Mutational analysis of a minibinder against a DUF1971 domain-containing protein

The target was a DUF1971 domain-containing protein from Alphaproteobacteria.

Target sequence: MNSEDFVMPCIPLGFAPTRRTPDFTEATLPEKLRGPHSTAKGAWALIHVVEGKLLYRVLDRDAQSEVLLSRETTPGVIVPEQLHCVEPQGPVAFYVEFYRADGAAATPHSNQSNASSAGVI

Starting binder sequence: PPRVIIRARIRKGDEREFERGLDELLARAREYARENGNEEVERAAQMAIAELELTMDDDDEVLVVVTVV

Modelled complex:
Amino acid sequence: MNSEDFVMPCIPLGFAPTRRTPDFTEATLPEKLRGPHSTAKGAWALIHVVEGKLLYRVLDRDAQSEVLLSRETTPGVIVPEQLHCVEPQGPVAFYVEFYRADGAAATPHSNQSNASSAGVI
Amino acid sequence: PPRVIIRARIRKGDEREFERGLDELLARAREYARENGNEEVERAAQMAIAELELTMDDDDEVLVVVTVV
Repeated sequence: MNSEDFVMPCIPLGFAPTRRTPDFTEATLPEKLRGPHSTAKGAWALIHVVEGKLLYRVLDRDAQSEVLLSRETTPGVIVPEQLHCVEPQGPVAFYVEFYRADGAAATPHSNQSNASSAGVI
Repeated sequence: PPRVIIRARIRKGDEREFERGLDELLARAREYARENGNEEVERAAQMAIAELELTMDDDDEVLVVVTVV
């Protein structure tokens, strides 16, 4: 019954996994994550539900979306700087897998981004 | 009262510096856990790191405190 208009974005090409969190449960989930929060610039991530169900809400300026994540759904995608929150729906286990640009593959034209280009004050 | 085991000041203005700070914090926690037989210190550090990565704010620097009961 997808019918829903929510479109989950994809991790950009050239990004690779870096670090994952420990498993969170409904009992260990930090309170900050149940309320609105966001990741830093460049910090993409995937929400992997291992057991149970997790409500994932994207708190966009013009539209709010929510998706019920489970082991049977595709992972939720955390977009850099995008306000979001999660809410366990009963017993749950999930973890977050962070992604960052792979220096060799992330930007085919990285000359402009090298550290020595800081000539402007 | 919870005992403070590790204090780390982590800069957020440079991604490399941020990642280095997180790696150093975790390394300190692992060494402490190994030397004292207290695996909860490493897990507490891992949770602090996870929360920091997930809830970045506008501050240029953050003080991370790892405690155990």

All structures, and the effects of mutations inferred from them, were computed rather than measured.

1. Once the binder carried E to G at position 19, L to F at position 22 and M to L at position 56, it was predicted to grip more loosely than the starting template, which was kept. G19 lost the salt bridge to target R100, F22 only grazed target R19, and L56 lost the backbone hydrogen bond to target S38. The binder shifted, and new packing on target A40 and G42 apparently did not compensate.

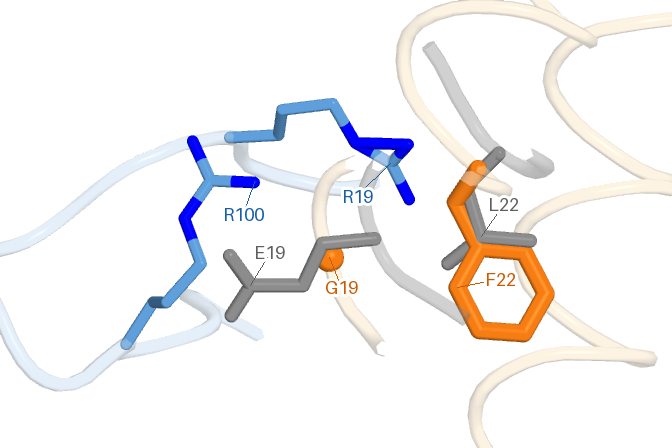
E to G at position 19 and L to F at position 22 near target R19 and R100, with old side chains gray (overlaid on the new pose), new ones orange and target residues blue. Dashes in these pictures mark polar contacts in a single prediction; the text counts only contacts that most of the models share.

2. Binding with E to R at position 53, L to Y at position 54 and T to A at position 55 was predicted to trail the template's by far. No reliable pose emerged. Binder E53 had paired with target R19, and L54 had nestled among target F24, L33, V96 and F98, so charge repulsion and crowding were plausible causes.

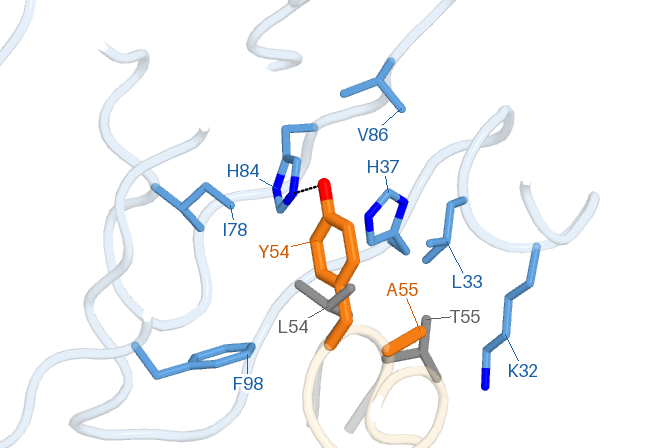
L to Y at position 54 and T to A at position 55 near target K32, L33, H37 and F98.

3. M to N at position 56 yielded a binder predicted to grip more firmly, and it became the template. N56 preserved the backbone hydrogen bond to target S38 and the packing on A40. The gain may have come from a shift in pose: binder F18 now packed on target A40 and binder E53 formed a backbone hydrogen bond with it, although T55 left target H37.

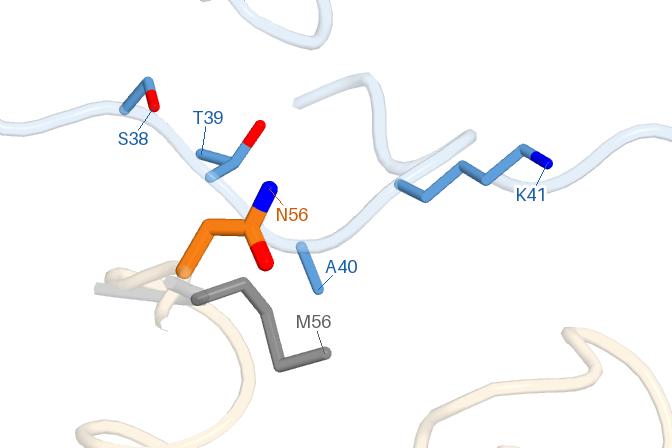
M to N at position 56 beside target S38, T39, A40 and K41.

4. Once R to I at position 3 and E to M at position 51 were made, the predicted grip tightened, and both mutations entered the template. Position 3 had no stable target contact before or after. In a shifted pose, M51 retained target P30 and also reached L33, suggesting that a nonpolar side chain suited this patch, though neither mutation was tested alone.

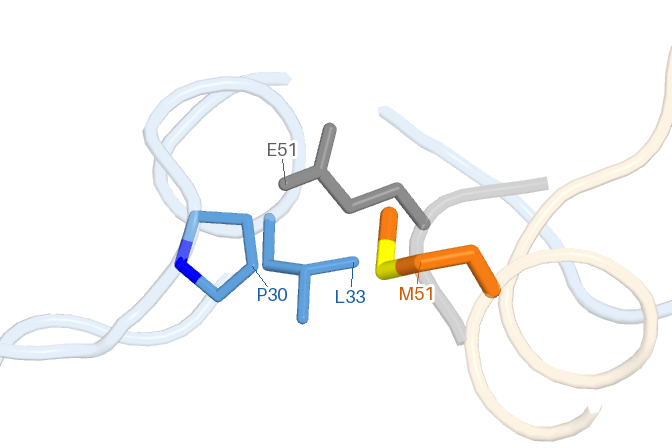
E to M at position 51 beside target P30 and L33.

5. Binding with Q to S at position 46 and N to E at position 56 was predicted to fall far below the template's. Binder Q46 had rested on target P22, and N56 had bonded to target S38 through its backbone. The variant could not be placed reliably, leaving the cause unresolved.

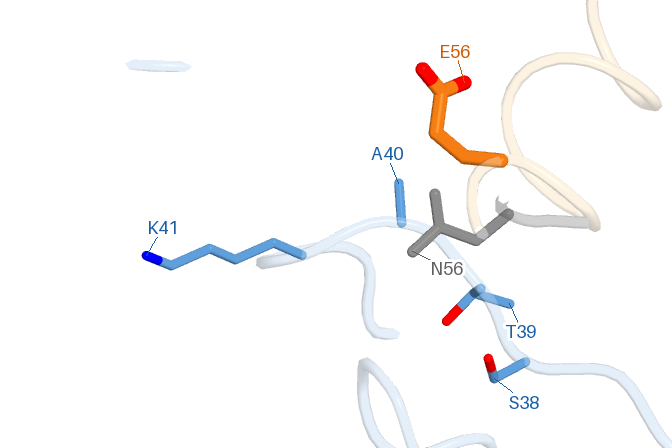
N to E at position 56 near target S38, T39, A40 and K41.

6. K to Y at position 12 yielded a binder expected to grip less firmly than the template. K12 had made no lasting contact, whereas Y12 lay against target A40. Binder N56 lost its own packing there, so the ring may have displaced a more useful interaction.

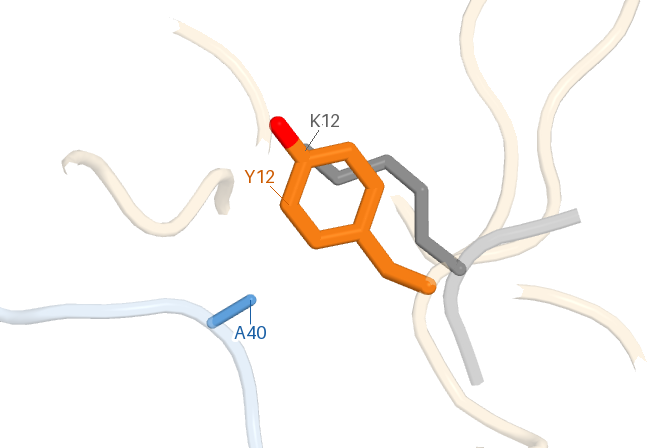
K to Y at position 12 beside target A40.

7. Once D to Y at position 23 was made, the modelled grip was far looser than the template's, with no dependable pose. Binder D23 had formed a salt bridge with target R19. This single mutation suggested that the site needed the negative charge, could not accommodate a bulky ring, or both.

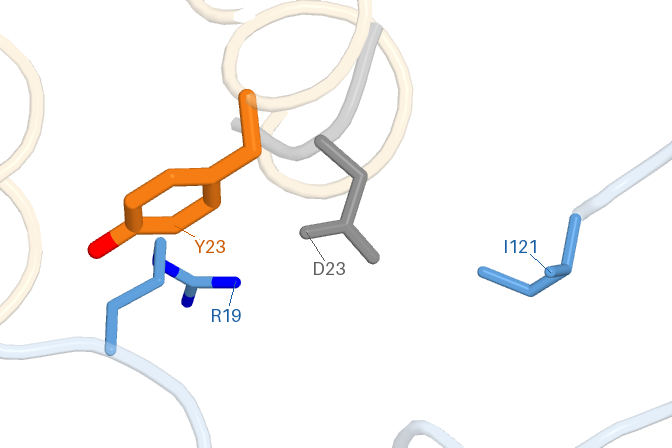
D to Y at position 23, overlaid on the template's pose, near target R19 and I121.

8. Binding with R to K at position 16, L to N at position 54 and T to N at position 55 was predicted to lag far behind the template's, and the pose was uncertain. Binder R16 had lacked a stable contact, and T55 had touched target K32. A polar amide at position 54 probably suited the hydrophobic patch around target F24 and F98 poorly, although its effect was not isolated.

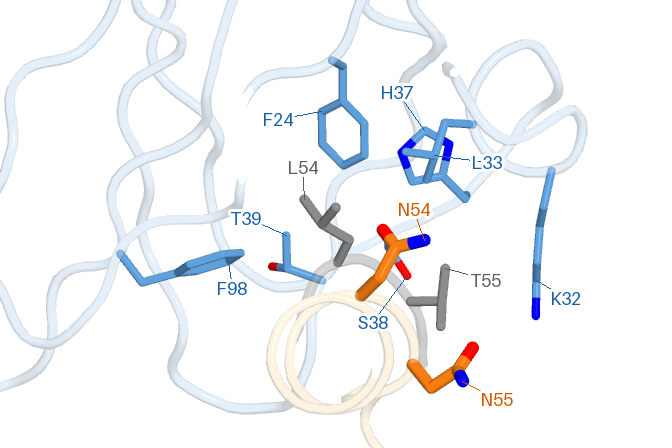
L to N at position 54 and T to N at position 55, overlaid on the template's pose, near target F24, K32, L33 and F98.

9. F to N at position 18, A to S at position 50 and L to E at position 54 yielded a far weaker predicted grip than the template's, without a credible pose. All three made nonpolar contact residues polar: F18 had lain on target A40, A50 on target T21, and L54 in the hydrophobic patch. Burying a charge in that patch was likely costly.

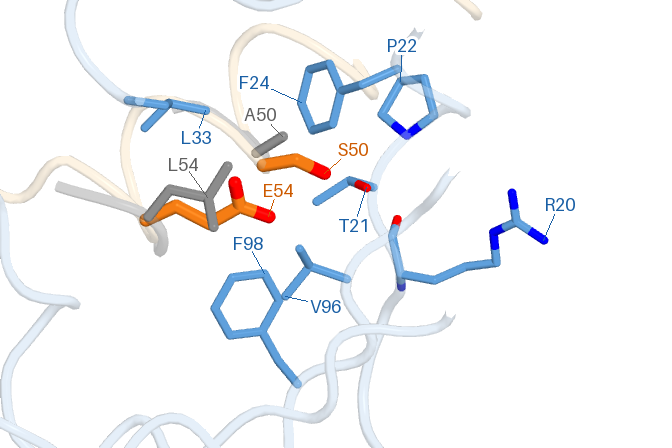
L to E at position 54 and A to S at position 50, overlaid on the template's pose, near target T21, F24, L33, V96 and F98.

10. Once E to D at position 19 was made, the binder was predicted to grip about as tightly as the template, which was retained. The shorter acid kept its salt bridge to target R19 and added a hydrogen bond there, but no longer bridged to target R100. Binder E15 also lost its bridge to R100 while binder E53 gained one, so gains and losses appeared to balance.

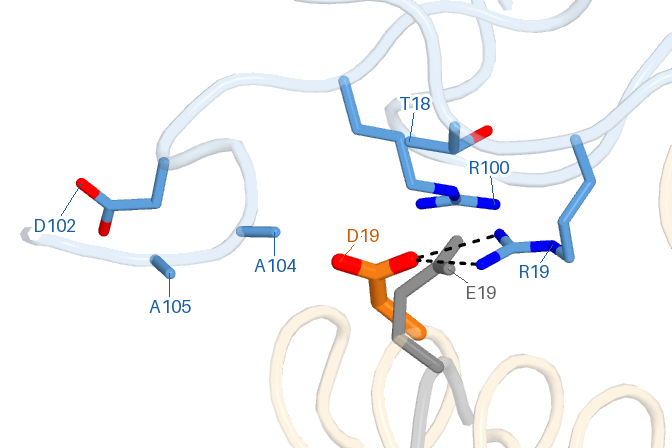
E to D at position 19 near target T18, R19 and R100.

11. Predicted binding with E to P at position 15 and E to D at position 19 resembled the template's, and neither mutation was adopted in this round. P15 largely gave up contact with target K41 and R100. Binder E53 again paired with R100, which may have made the acid at position 15 dispensable.

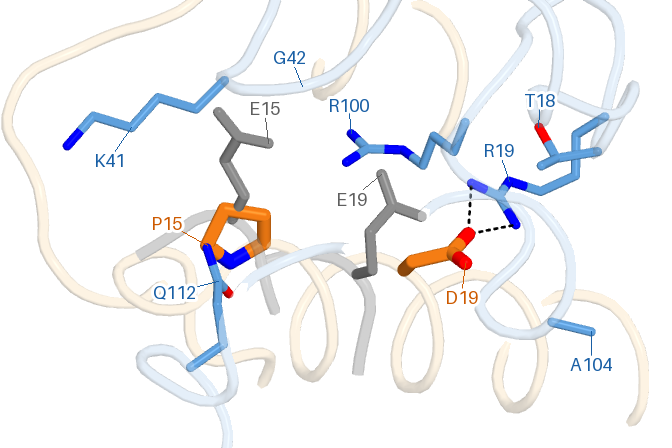
E to D at position 19 and E to P at position 15 near target R19, K41, G42 and R100.

12. Q to M at position 46 and L to F at position 52 yielded a binder computed to grip far less firmly than the template. M46 still met target P22, while position 52 lost only a marginal contact with target A40. These local changes explained little, but the binder also moved, separating E15 from target K41 and R100, and F18 from target A40.

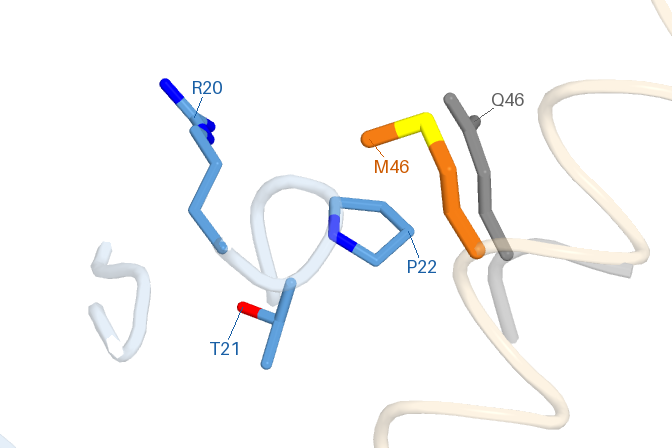
Q to M at position 46 beside target R20, T21 and P22.

13. Once E to W at position 19, L to V at position 22 and M to W at position 47 were made, the predicted grip was much looser than the template's. W19 touched target R19 and R100 but could not form salt bridges, and the shorter V22 scarcely reached R19. W47 added packing on target P30 in a shifted pose, but this and other new contacts apparently could not offset the losses.

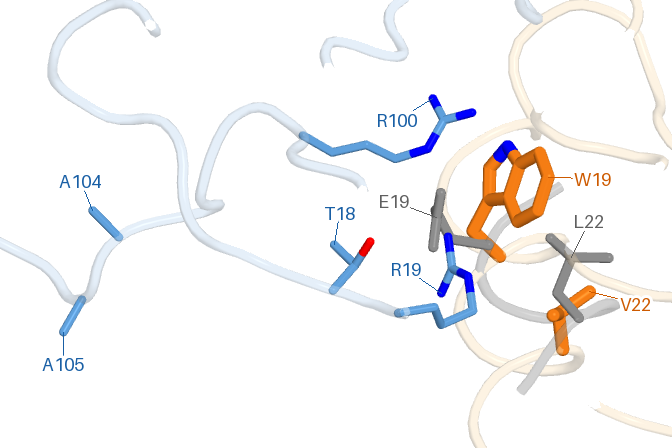
E to W at position 19 and L to V at position 22 near target R19 and R100.

14. Binding with G to F at position 13, E to K at position 15 and R to V at position 20 was predicted to trail the template's widely, with no trustworthy pose. Binder G13 and R20 had made little or no contact. Since proline had been tolerated at position 15 in round 11, repulsion of K15 by target K41 and R100 seemed likelier than simple loss of the acid. Replacing the loop glycine might also have strained the binder.

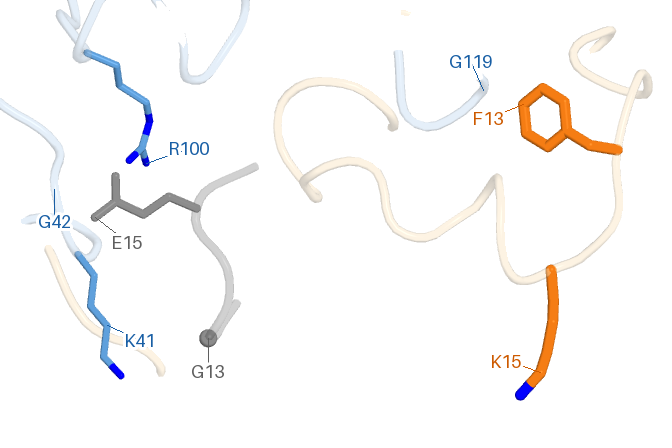
E to K at position 15 and G to F at position 13, overlaid on the template's pose, near target K41, G42 and R100.

15. E to T at position 15, E to R at position 19 and E to H at position 53 yielded a binder expected to grip far less firmly than the template. These positions lost all their salt bridges to target R19 and R100, and only H53 kept a contact, with target F98. The binder shifted to touch target I121, plausibly because its charge no longer complemented the arginines.

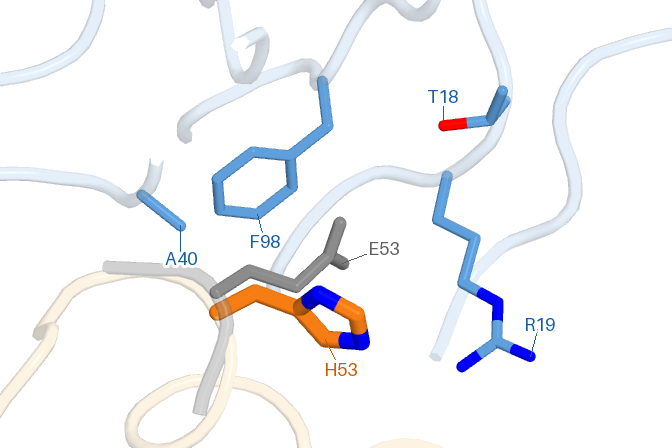
E to H at position 53 near target T18, R19, A40 and F98.

16. Once E to D at position 19, T to I at position 55 and N to D at position 56 were made, the binder was predicted to grip more tightly than the template, and all three were kept. I55 retained target K32 and added L33, while D56 preserved the backbone bond to target S38. D19 paired with target R19, and binder E53 gained a bridge to target R100. Because D19 alone had been neutral, the loop mutations probably contributed, though their effects were not separated.

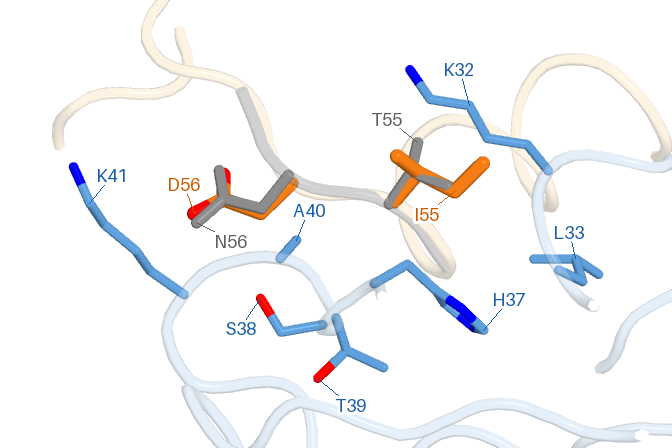
T to I at position 55 and N to D at position 56 near target K32, L33, S38 and A40.

The best design combined the mutations of rounds 3, 4 and 16, with D superseding N at position 56. It had a confidently modelled interface and was predicted to bind far better than the starting binder.

Final binder sequence: PPIVIIRARIRKGDEREFDRGLDELLARAREYARENGNEEVERAAQMAIAMLELIDDDDDEVLVVVTVV

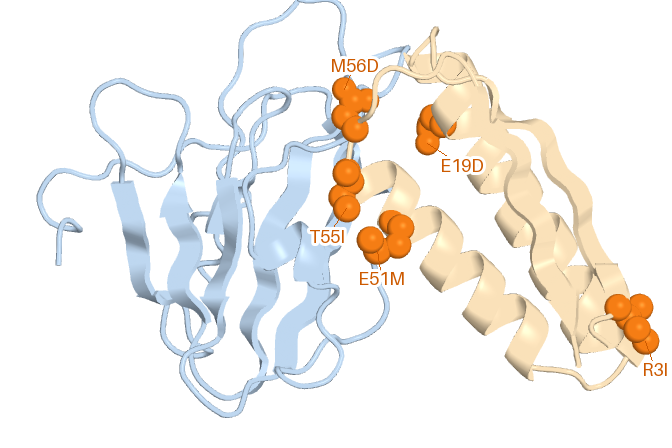
The final complex, with the target pale blue, the binder pale orange and side chains differing from the start as orange spheres.

Overall, the predictions favored acids at binder positions 19, 23 and 53, facing target R19 and R100, with binder L22 and L26 packed against R19. They also favored leucine at position 54 against target T21, F24, L33, V96 and F98, surrounded by the binder's nonpolar M47, A50, M51 and I55. Along the target loop from S38 to A40, the preferred designs made backbone hydrogen bonds from positions 53 and 56, with a short polar N or D at 56 and binder F18 packed alongside. Changes to avoid, mostly inferred from combined mutations, were polar or charged replacements for L54, positive charge at positions 15, 19 or 53, and aromatic rings at positions 12, 19 or 23.